The target is a copper(I)-binding protein from Azospirillaceae.

Target sequence: MKFFAKHLALASLSMLALTGMAAAATVTVTEPFSRATAPTAKVGAAFLTLALDQGEDKLLSASSPVAEKVELHNHVMENGVAQMRSVAAIPLVAGTPVQLQPGGLHIMLIGLKQQLKAGDAVPLTLNFEKAGAVSVSVPVKGPGARPAAGAEQGGHNGHQH

Starting binder sequence: MPKVEIKPDGDTIRVKIDAEGLSKGEVAYSAWELVTQNLDLKSPILVKIRYGDEEFKLLVPPQ

Folding the sequences together gives this model.
Amino acid sequence: MKFFAKHLALASLSMLALTGMAAAATVTVTEPFSRATAPTAKVGAAFLTLALDQGEDKLLSASSPVAEKVELHNHVMENGVAQMRSVAAIPLVAGTPVQLQPGGLHIMLIGLKQQLKAGDAVPLTLNFEKAGAVSVSVPVKGPGARPAAGAEQGGHNGHQH
Amino acid sequence: MPKVEIKPDGDTIRVKIDAEGLSKGEVAYSAWELVTQNLDLKSPILVKIRYGDEEFKLLVPPQ
Repeated sequence: MKFFAKHLALASLSMLALTGMAAAATVTVTEPFSRATAPTAKVGAAFLTLALDQGEDKLLSASSPVAEKVELHNHVMENGVAQMRSVAAIPLVAGTPVQLQPGGLHIMLIGLKQQLKAGDAVPLTLNFEKAGAVSVSVPVKGPGARPAAGAEQGGHNGHQH
Repeated sequence: MPKVEIKPDGDTIRVKIDAEGLSKGEVAYSAWELVTQNLDLKSPILVKIRYGDEEFKLLVPPQ
């Protein structure tokens, strides 16, 4: 009679790592706007400011039902030539807001399904690496709209709304 | 509206924007916007832009 000692060591599944769920970092979107387009325009843009409350993140992509394709773009100067270039991501670091504005980083709405008119709202989904999907309603302003800090443009002859 | 002058010059277009208070980047973006919304480009064009005392170029591909 062979009695093997029943000291099968408990393969203790003692991975009781209740790692406390750290609160996810929050992305705040402020001052969203787009510009009204010509009736036949094939492209539009969205501008906004991104802020992260802690850690680091990246904006990876965006989407909107008003366009066939949405790309992240930057306005760059290379060898004395300005260009609009797609970028793969927009990095975010806590304490350093990132402003998307005319002449800088921006969201390009490619293949507009309809004209963007002042007073419209553009539904925009922003996809972050860590924060996930963030929905924004982007108001369409008049042509030539600028970030809110801007005074009137074009002097006395042309006010924008 | 900013005063805009557009003049063809071979494979280039000259744009002059009188836009007080705009940055160089904003002027370039406005020129890009003007060209892409009003012209149906078949090939890339080079846009010459005057900004104060300097001149720079903007490459605009077909949309």

All structures and binding effects described here were computed, and none was measured in a laboratory.

## Round 1

Q37N shortened a glutamine on the binder's helix that packed against target T37 and A41 and hydrogen-bonded to the backbone of A38. The change was predicted to impair binding. Asparagine kept the A41 contact but bonded to the target backbone at K42 and V43 instead, apparently a poorer arrangement. The starting design remained the baseline.

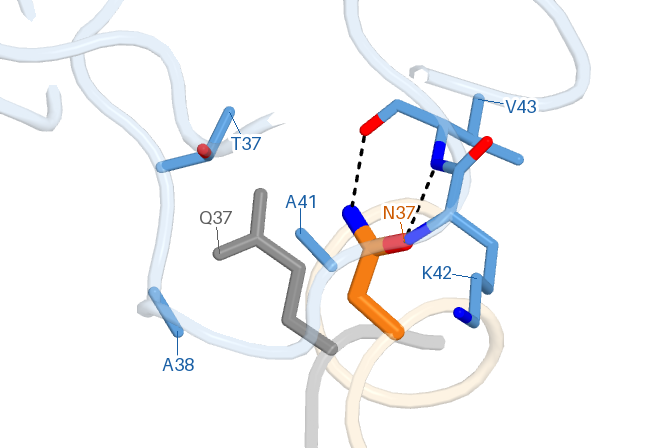
Q37N beside target T37, A38, A41, K42 and V43, with the old side chain gray, the new one orange and target residues blue. Only one of the repeated predictions is pictured each time, with dashes for its possible hydrogen bonds; the discussion ignores those that don't recur across predictions.

## Round 2

L22H replaced a loop leucine resting on target R146, and W32I a helix tryptophan lying against target V43, M84 and M108. Predicted affinity fell sharply, and no reliable bound structure emerged. Isoleucine may have covered that hydrophobic patch poorly, though L22H could also have been responsible.

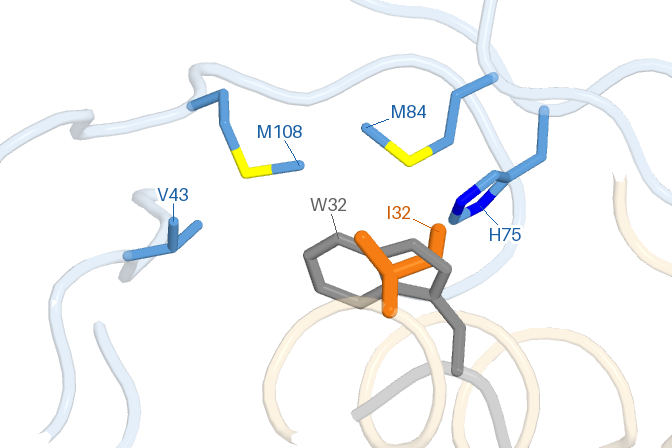
W32I with target V43, H75, M84 and M108.

## Round 3

D40Q neutralized an aspartate salt-bridged to target K42. K57S shortened a strand lysine that touched target V81 and made backbone hydrogen bonds with G80 and A82. Predicted binding was essentially unchanged, and neither change was kept. The salt bridge and V81 contact disappeared, suggesting they were dispensable, while serine preserved the backbone pairing.

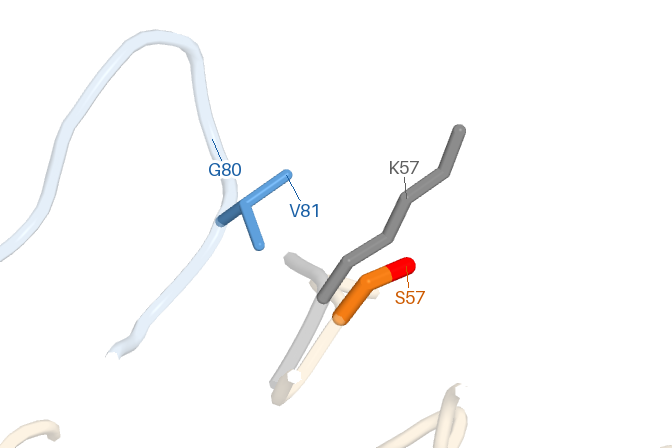
K57S next to target G80 and V81.

## Round 4

E26Y, Y29N, T36Q and Q37L all altered the binder's helix. E26 had formed a salt bridge with target R146, and Y29 had packed against F47, M84, P102 and H106. T36 had grazed target V43, while Q37 held the target's T37, A38 and A41. The modelled interface deteriorated severely, leaving the binder's placement uncertain. Losing the ring at 29 was one plausible cause among several.

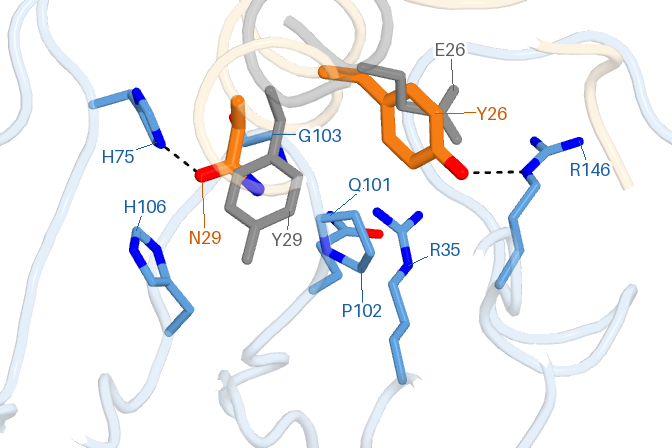
Y29N and E26Y near target R35, H75, P102, H106 and R146.

## Round 5

G21F added a ring where the binder's loop backbone hydrogen-bonded to target R146, and F56L removed one that lay on target M77 and A82. Predicted affinity held level, so the baseline stood. F21 packed against R146 in place of the hydrogen bond, and L56 made no lasting contact. The effects may have been small, or may have cancelled.

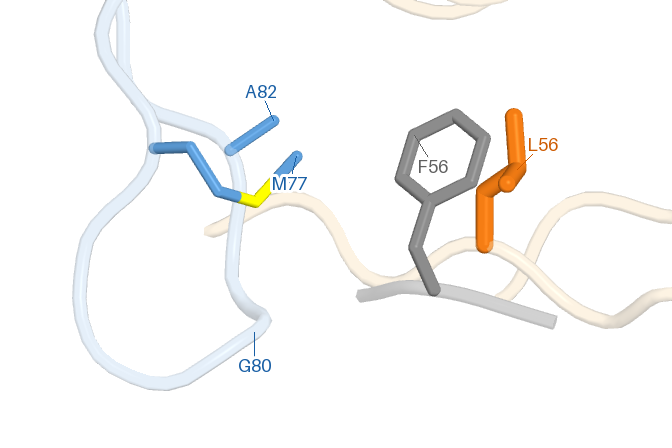
F56L beside target M77, G80 and A82.

## Round 6

Y29W enlarged the ring nestled among target F47, M84, P102 and H106. It was expected neither to help nor to hurt, and tyrosine stayed. Tryptophan retained those partners and also reached A45, so the site seemed to have spare room without rewarding the extra bulk.

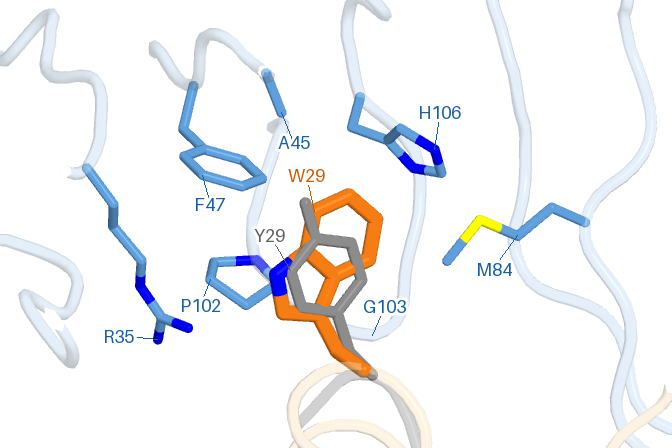
Y29W among target A45, F47, M84, P102 and H106.

## Round 7

W32F put a smaller aromatic group against target V43, M84 and M108. The change was predicted to stabilize the complex and entered the baseline. Phenylalanine kept both methionines but lost V43, so the contacts alone did not explain the gain. A compact, wholly nonpolar ring may have sat more comfortably against the methionines.

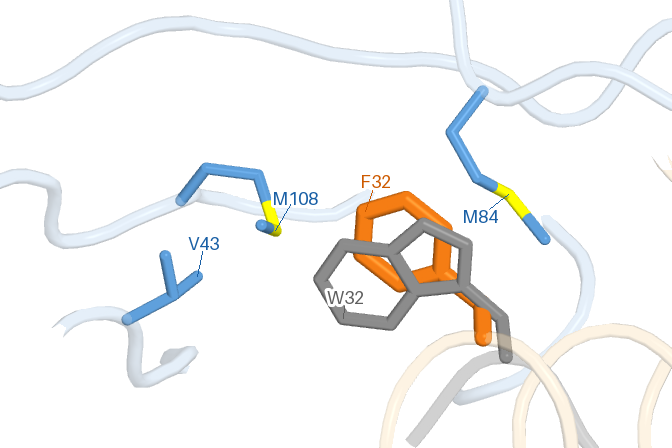
W32F against target V43, M84 and M108.

## Round 8

A28T enlarged a helix alanine that only brushed target H75, A82 and M84. Q37W replaced the glutamine bonded to the backbone of target A38 and touching T37 and A41. The pair was predicted to destabilize the complex severely, and the binder found no dependable position. Crowding at either site, or the loss of glutamine's hydrogen bond, could have accounted for this.

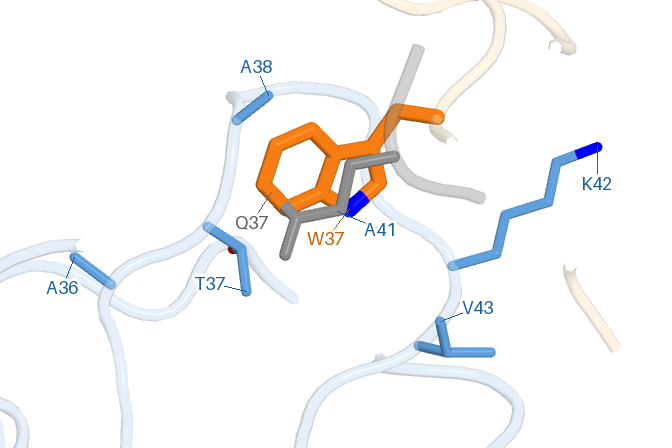
Q37W near target T37, A38, A41, K42 and V43.

## Round 9

G25L gave a side chain to a helix glycine that scarcely reached target H75 and G103, while Q37N again shortened the glutamine at target T37, A38 and A41. Predicted affinity rose, and both changes were carried forward.

L25 packed against target H75, V76, M77 and G103, and N37 this time kept the backbone bond to A38. Binder Y29 also gained target H75, and F32 regained V43. Leucine probably filled an empty space, and it favors a helix more than glycine does. Q37N alone had been expected to hurt, but that was with W32 present, so the credit could not be firmly assigned.

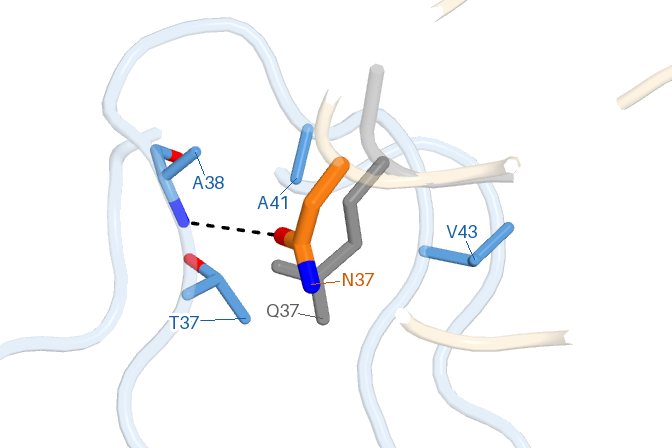
Q37N with target T37, A38, A41 and V43.

## Round 10

K24R changed a helix lysine lying on target M77, and L58K put a charge in place of a strand leucine touching target A82. The modelled interface deteriorated drastically, with no trustworthy binding mode. K24R conserved the charge, making lysine in a nonpolar contact the likelier problem, although neither change was tested alone.

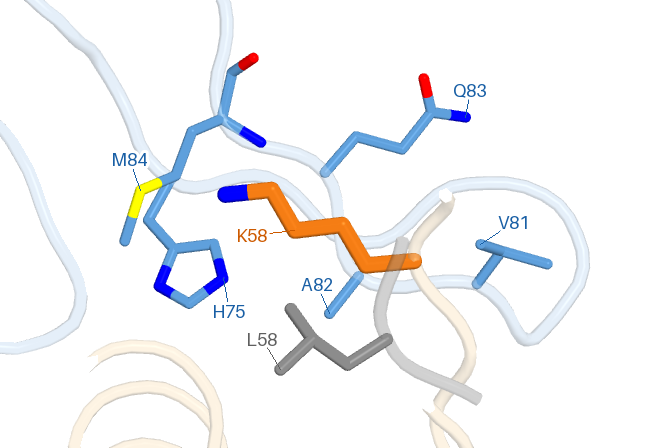
L58K, superimposed on the earlier design's pose, near target H75, V81, A82, Q83 and M84.

## Round 11

A28V added two methyl groups to the alanine that lightly touched target H75 and A82. This was predicted to impair binding severely, and the complex could no longer be modelled with confidence. The helix probably passed too close to the target here to admit a branched side chain, which would also fit the threonine result in round 8.

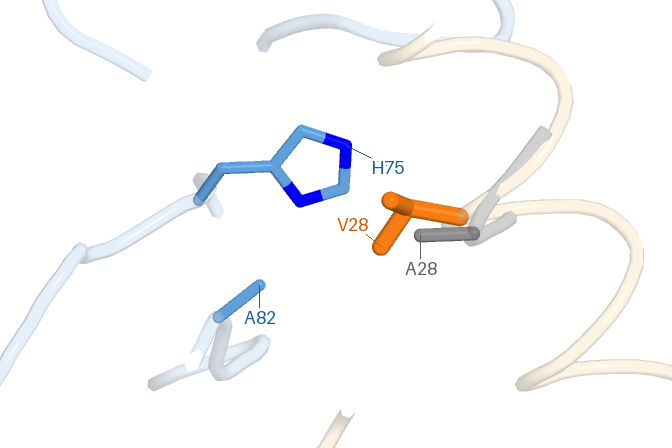
A28V facing target H75 and A82.

## Round 12

L25Y enlarged the leucine against target H75, V76, M77 and G103, and A28R lengthened the alanine beside H75 and A82. Predicted affinity dropped steeply, and no convincing complex formed. Arginine in the seemingly tight space at 28 could have been enough, so tyrosine's own effect remained unknown.

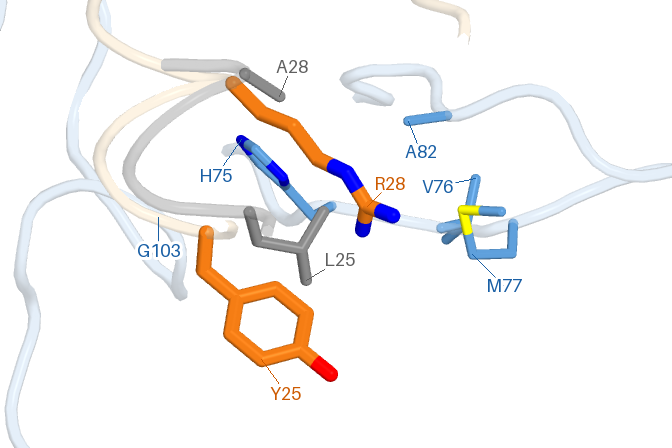
L25Y and A28R with target H75, V76, M77, A82 and G103.

## Round 13

Y29H offered a smaller, more polar ring to target F47, H75, M84, P102 and H106. The modelled interface was about as good as before, and the baseline kept tyrosine. Histidine retained all these neighbors and added a backbone hydrogen bond to G103, whose value may have been offset by the cost of burying a polar ring.

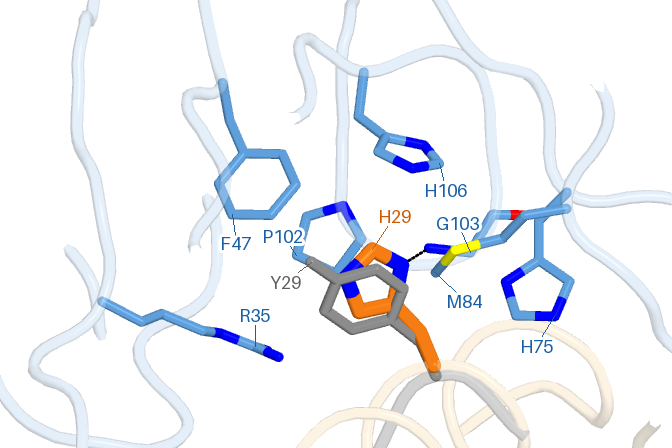
Y29H among target F47, H75, M84, P102, G103 and H106.

## Round 14

E20Q neutralized a loop residue with no persistent target contact, and Y29F removed the hydroxyl from the ring amid target F47, H75, M84, P102 and H106. Predicted affinity hardly moved, and neither was adopted. Q20 stayed clear of the target, while F29 kept tyrosine's partners and added G103. The ring seemed to matter more than its hydroxyl.

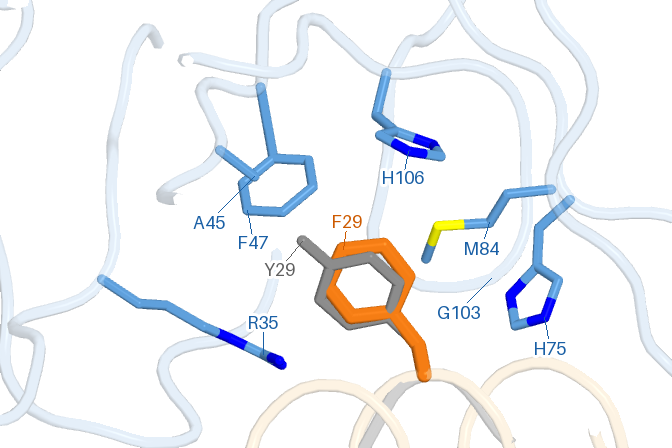
Y29F among target F47, H75, M84, G103 and H106.

## Round 15

S30N replaced a helix serine that had no steady partner on the target, and L58V trimmed the leucine on target A82. Together they were predicted to improve binding, giving a new baseline. N30 hydrogen-bonded to target R35, while binder E33 stopped packing against that arginine but kept its salt bridge. V58 still touched A82. Either the new bond or valine's preference for strands could have contributed.

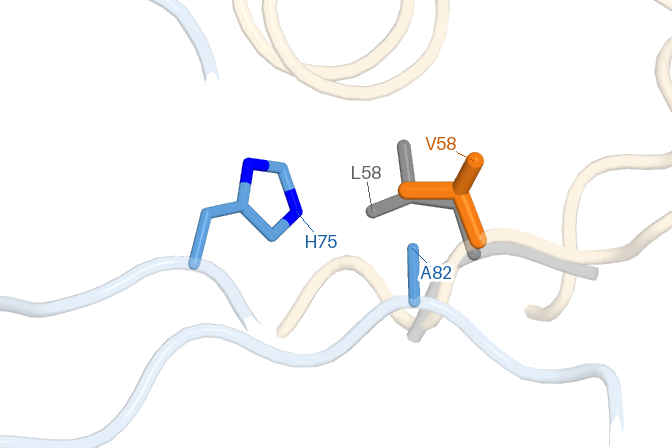
L58V beside target H75 and A82.

## Round 16

M1S and I49V changed residues without lasting target contacts. E33D shortened the glutamate salt-bridged to target R35, and L59Y replaced a leucine that packed on target Q83 and paired with the backbone of A82. The modelled interface improved, and all four changes were kept.

D33 preserved the salt bridge and Y59 the backbone pairing, while S1 and V49 still made no steady contact. Binder Y29 gained target R35, but the packing of position 59 on Q83 and of V58 on A82 was lost. The shorter acid may have drawn R35 toward the ring, though the contacts gave no clear explanation.

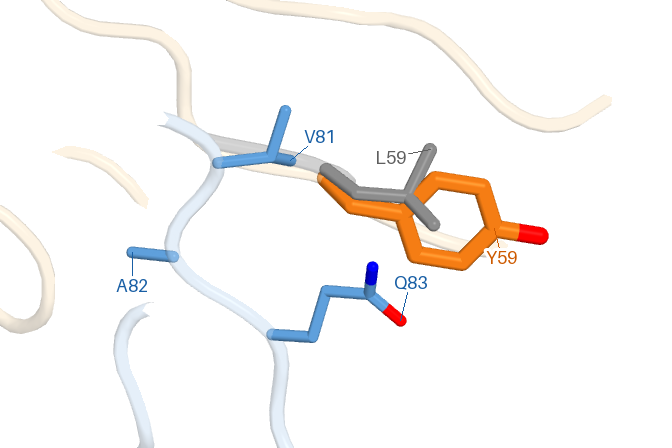
L59Y alongside target V81, A82 and Q83.

## Round 17

F32L removed the ring on target V43, M84 and M108, and N37K replaced the asparagine bonded to the backbone of target A38. The pair was expected to hurt badly, and the model gave no reliable pose. As in round 2, an aliphatic residue may have been inadequate at 32, but lysine could also have disrupted the A38 bond or been repelled by target K42.

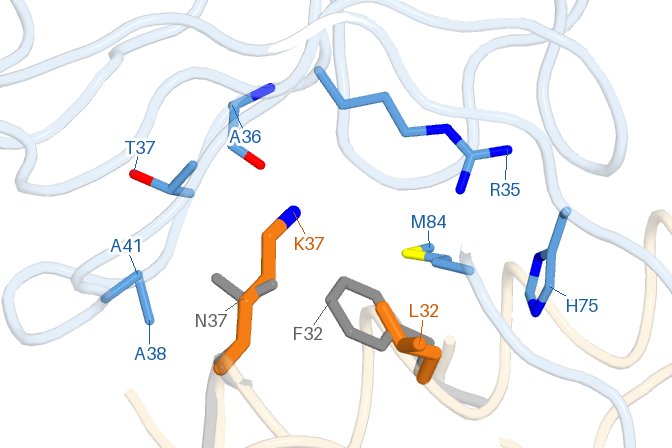
F32L and N37K, superimposed on the earlier design's pose, near target R35, T37, A38, A41, H75 and M84.

## Round 18

L25W enlarged the leucine on target H75, V76, M77 and G103, and E26K reversed the charge of the glutamate touching target P102 and salt-bridged to R146. F56R replaced the ring on target M77, and Y59W the tyrosine paired with A82's backbone. Predicted affinity fell heavily, with no credible bound arrangement. Crowding at 25 and repulsion from R146 were plausible causes, but neither was isolated.

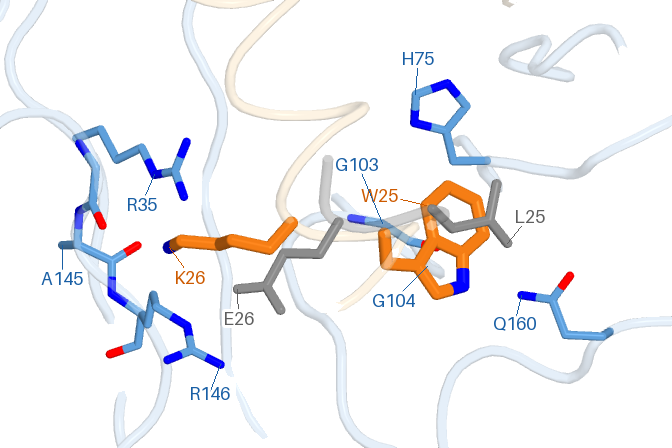
L25W and E26K, superimposed on the earlier design's pose, near target R35, H75, G103 and R146.

## What the predictions favor

The best design came from round 16. It carried M1S, G25L, S30N, W32F, E33D, Q37N, I49V, L58V and L59Y, and was predicted to bind far better than the start, with a confidently modelled interface.

Final binder sequence: SPKVEIKPDGDTIRVKIDAEGLSKLEVAYNAFDLVTNNLDLKSPILVKVRYGDEEFKVYVPPQ

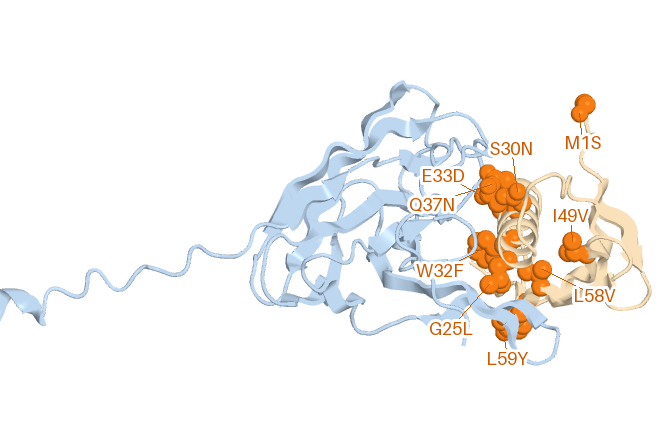
The final complex, with the target pale blue, the binder pale orange and side chains that differ from the start shown as orange spheres.

The predictions favor a helix with a closely fitted, largely hydrophobic face. That means leucine at binder position 25 against target H75, V76 and M77, alanine at 28, and phenylalanine at 32 on M84 and M108. Position 29 accepts tyrosine, tryptophan, histidine or phenylalanine against target F47, M84, P102 and H106.

Around this core, the best model places an acid at 26 for target R146, an amide at 30 and an acid at 33 for R35, and an amide at 37 for A38's backbone. Binder positions 57 and 59 pair with target G80 and A82 through the backbone and tolerated other side chains. The salt bridge to target K42 appears optional.

The clearest thing to avoid is extra bulk at 28. Losing the ring at 29 or 32, placing a large aromatic at 25, a positive charge at 26 or 58, or a non-amide at 37 also accompanied large predicted losses, but always alongside other changes.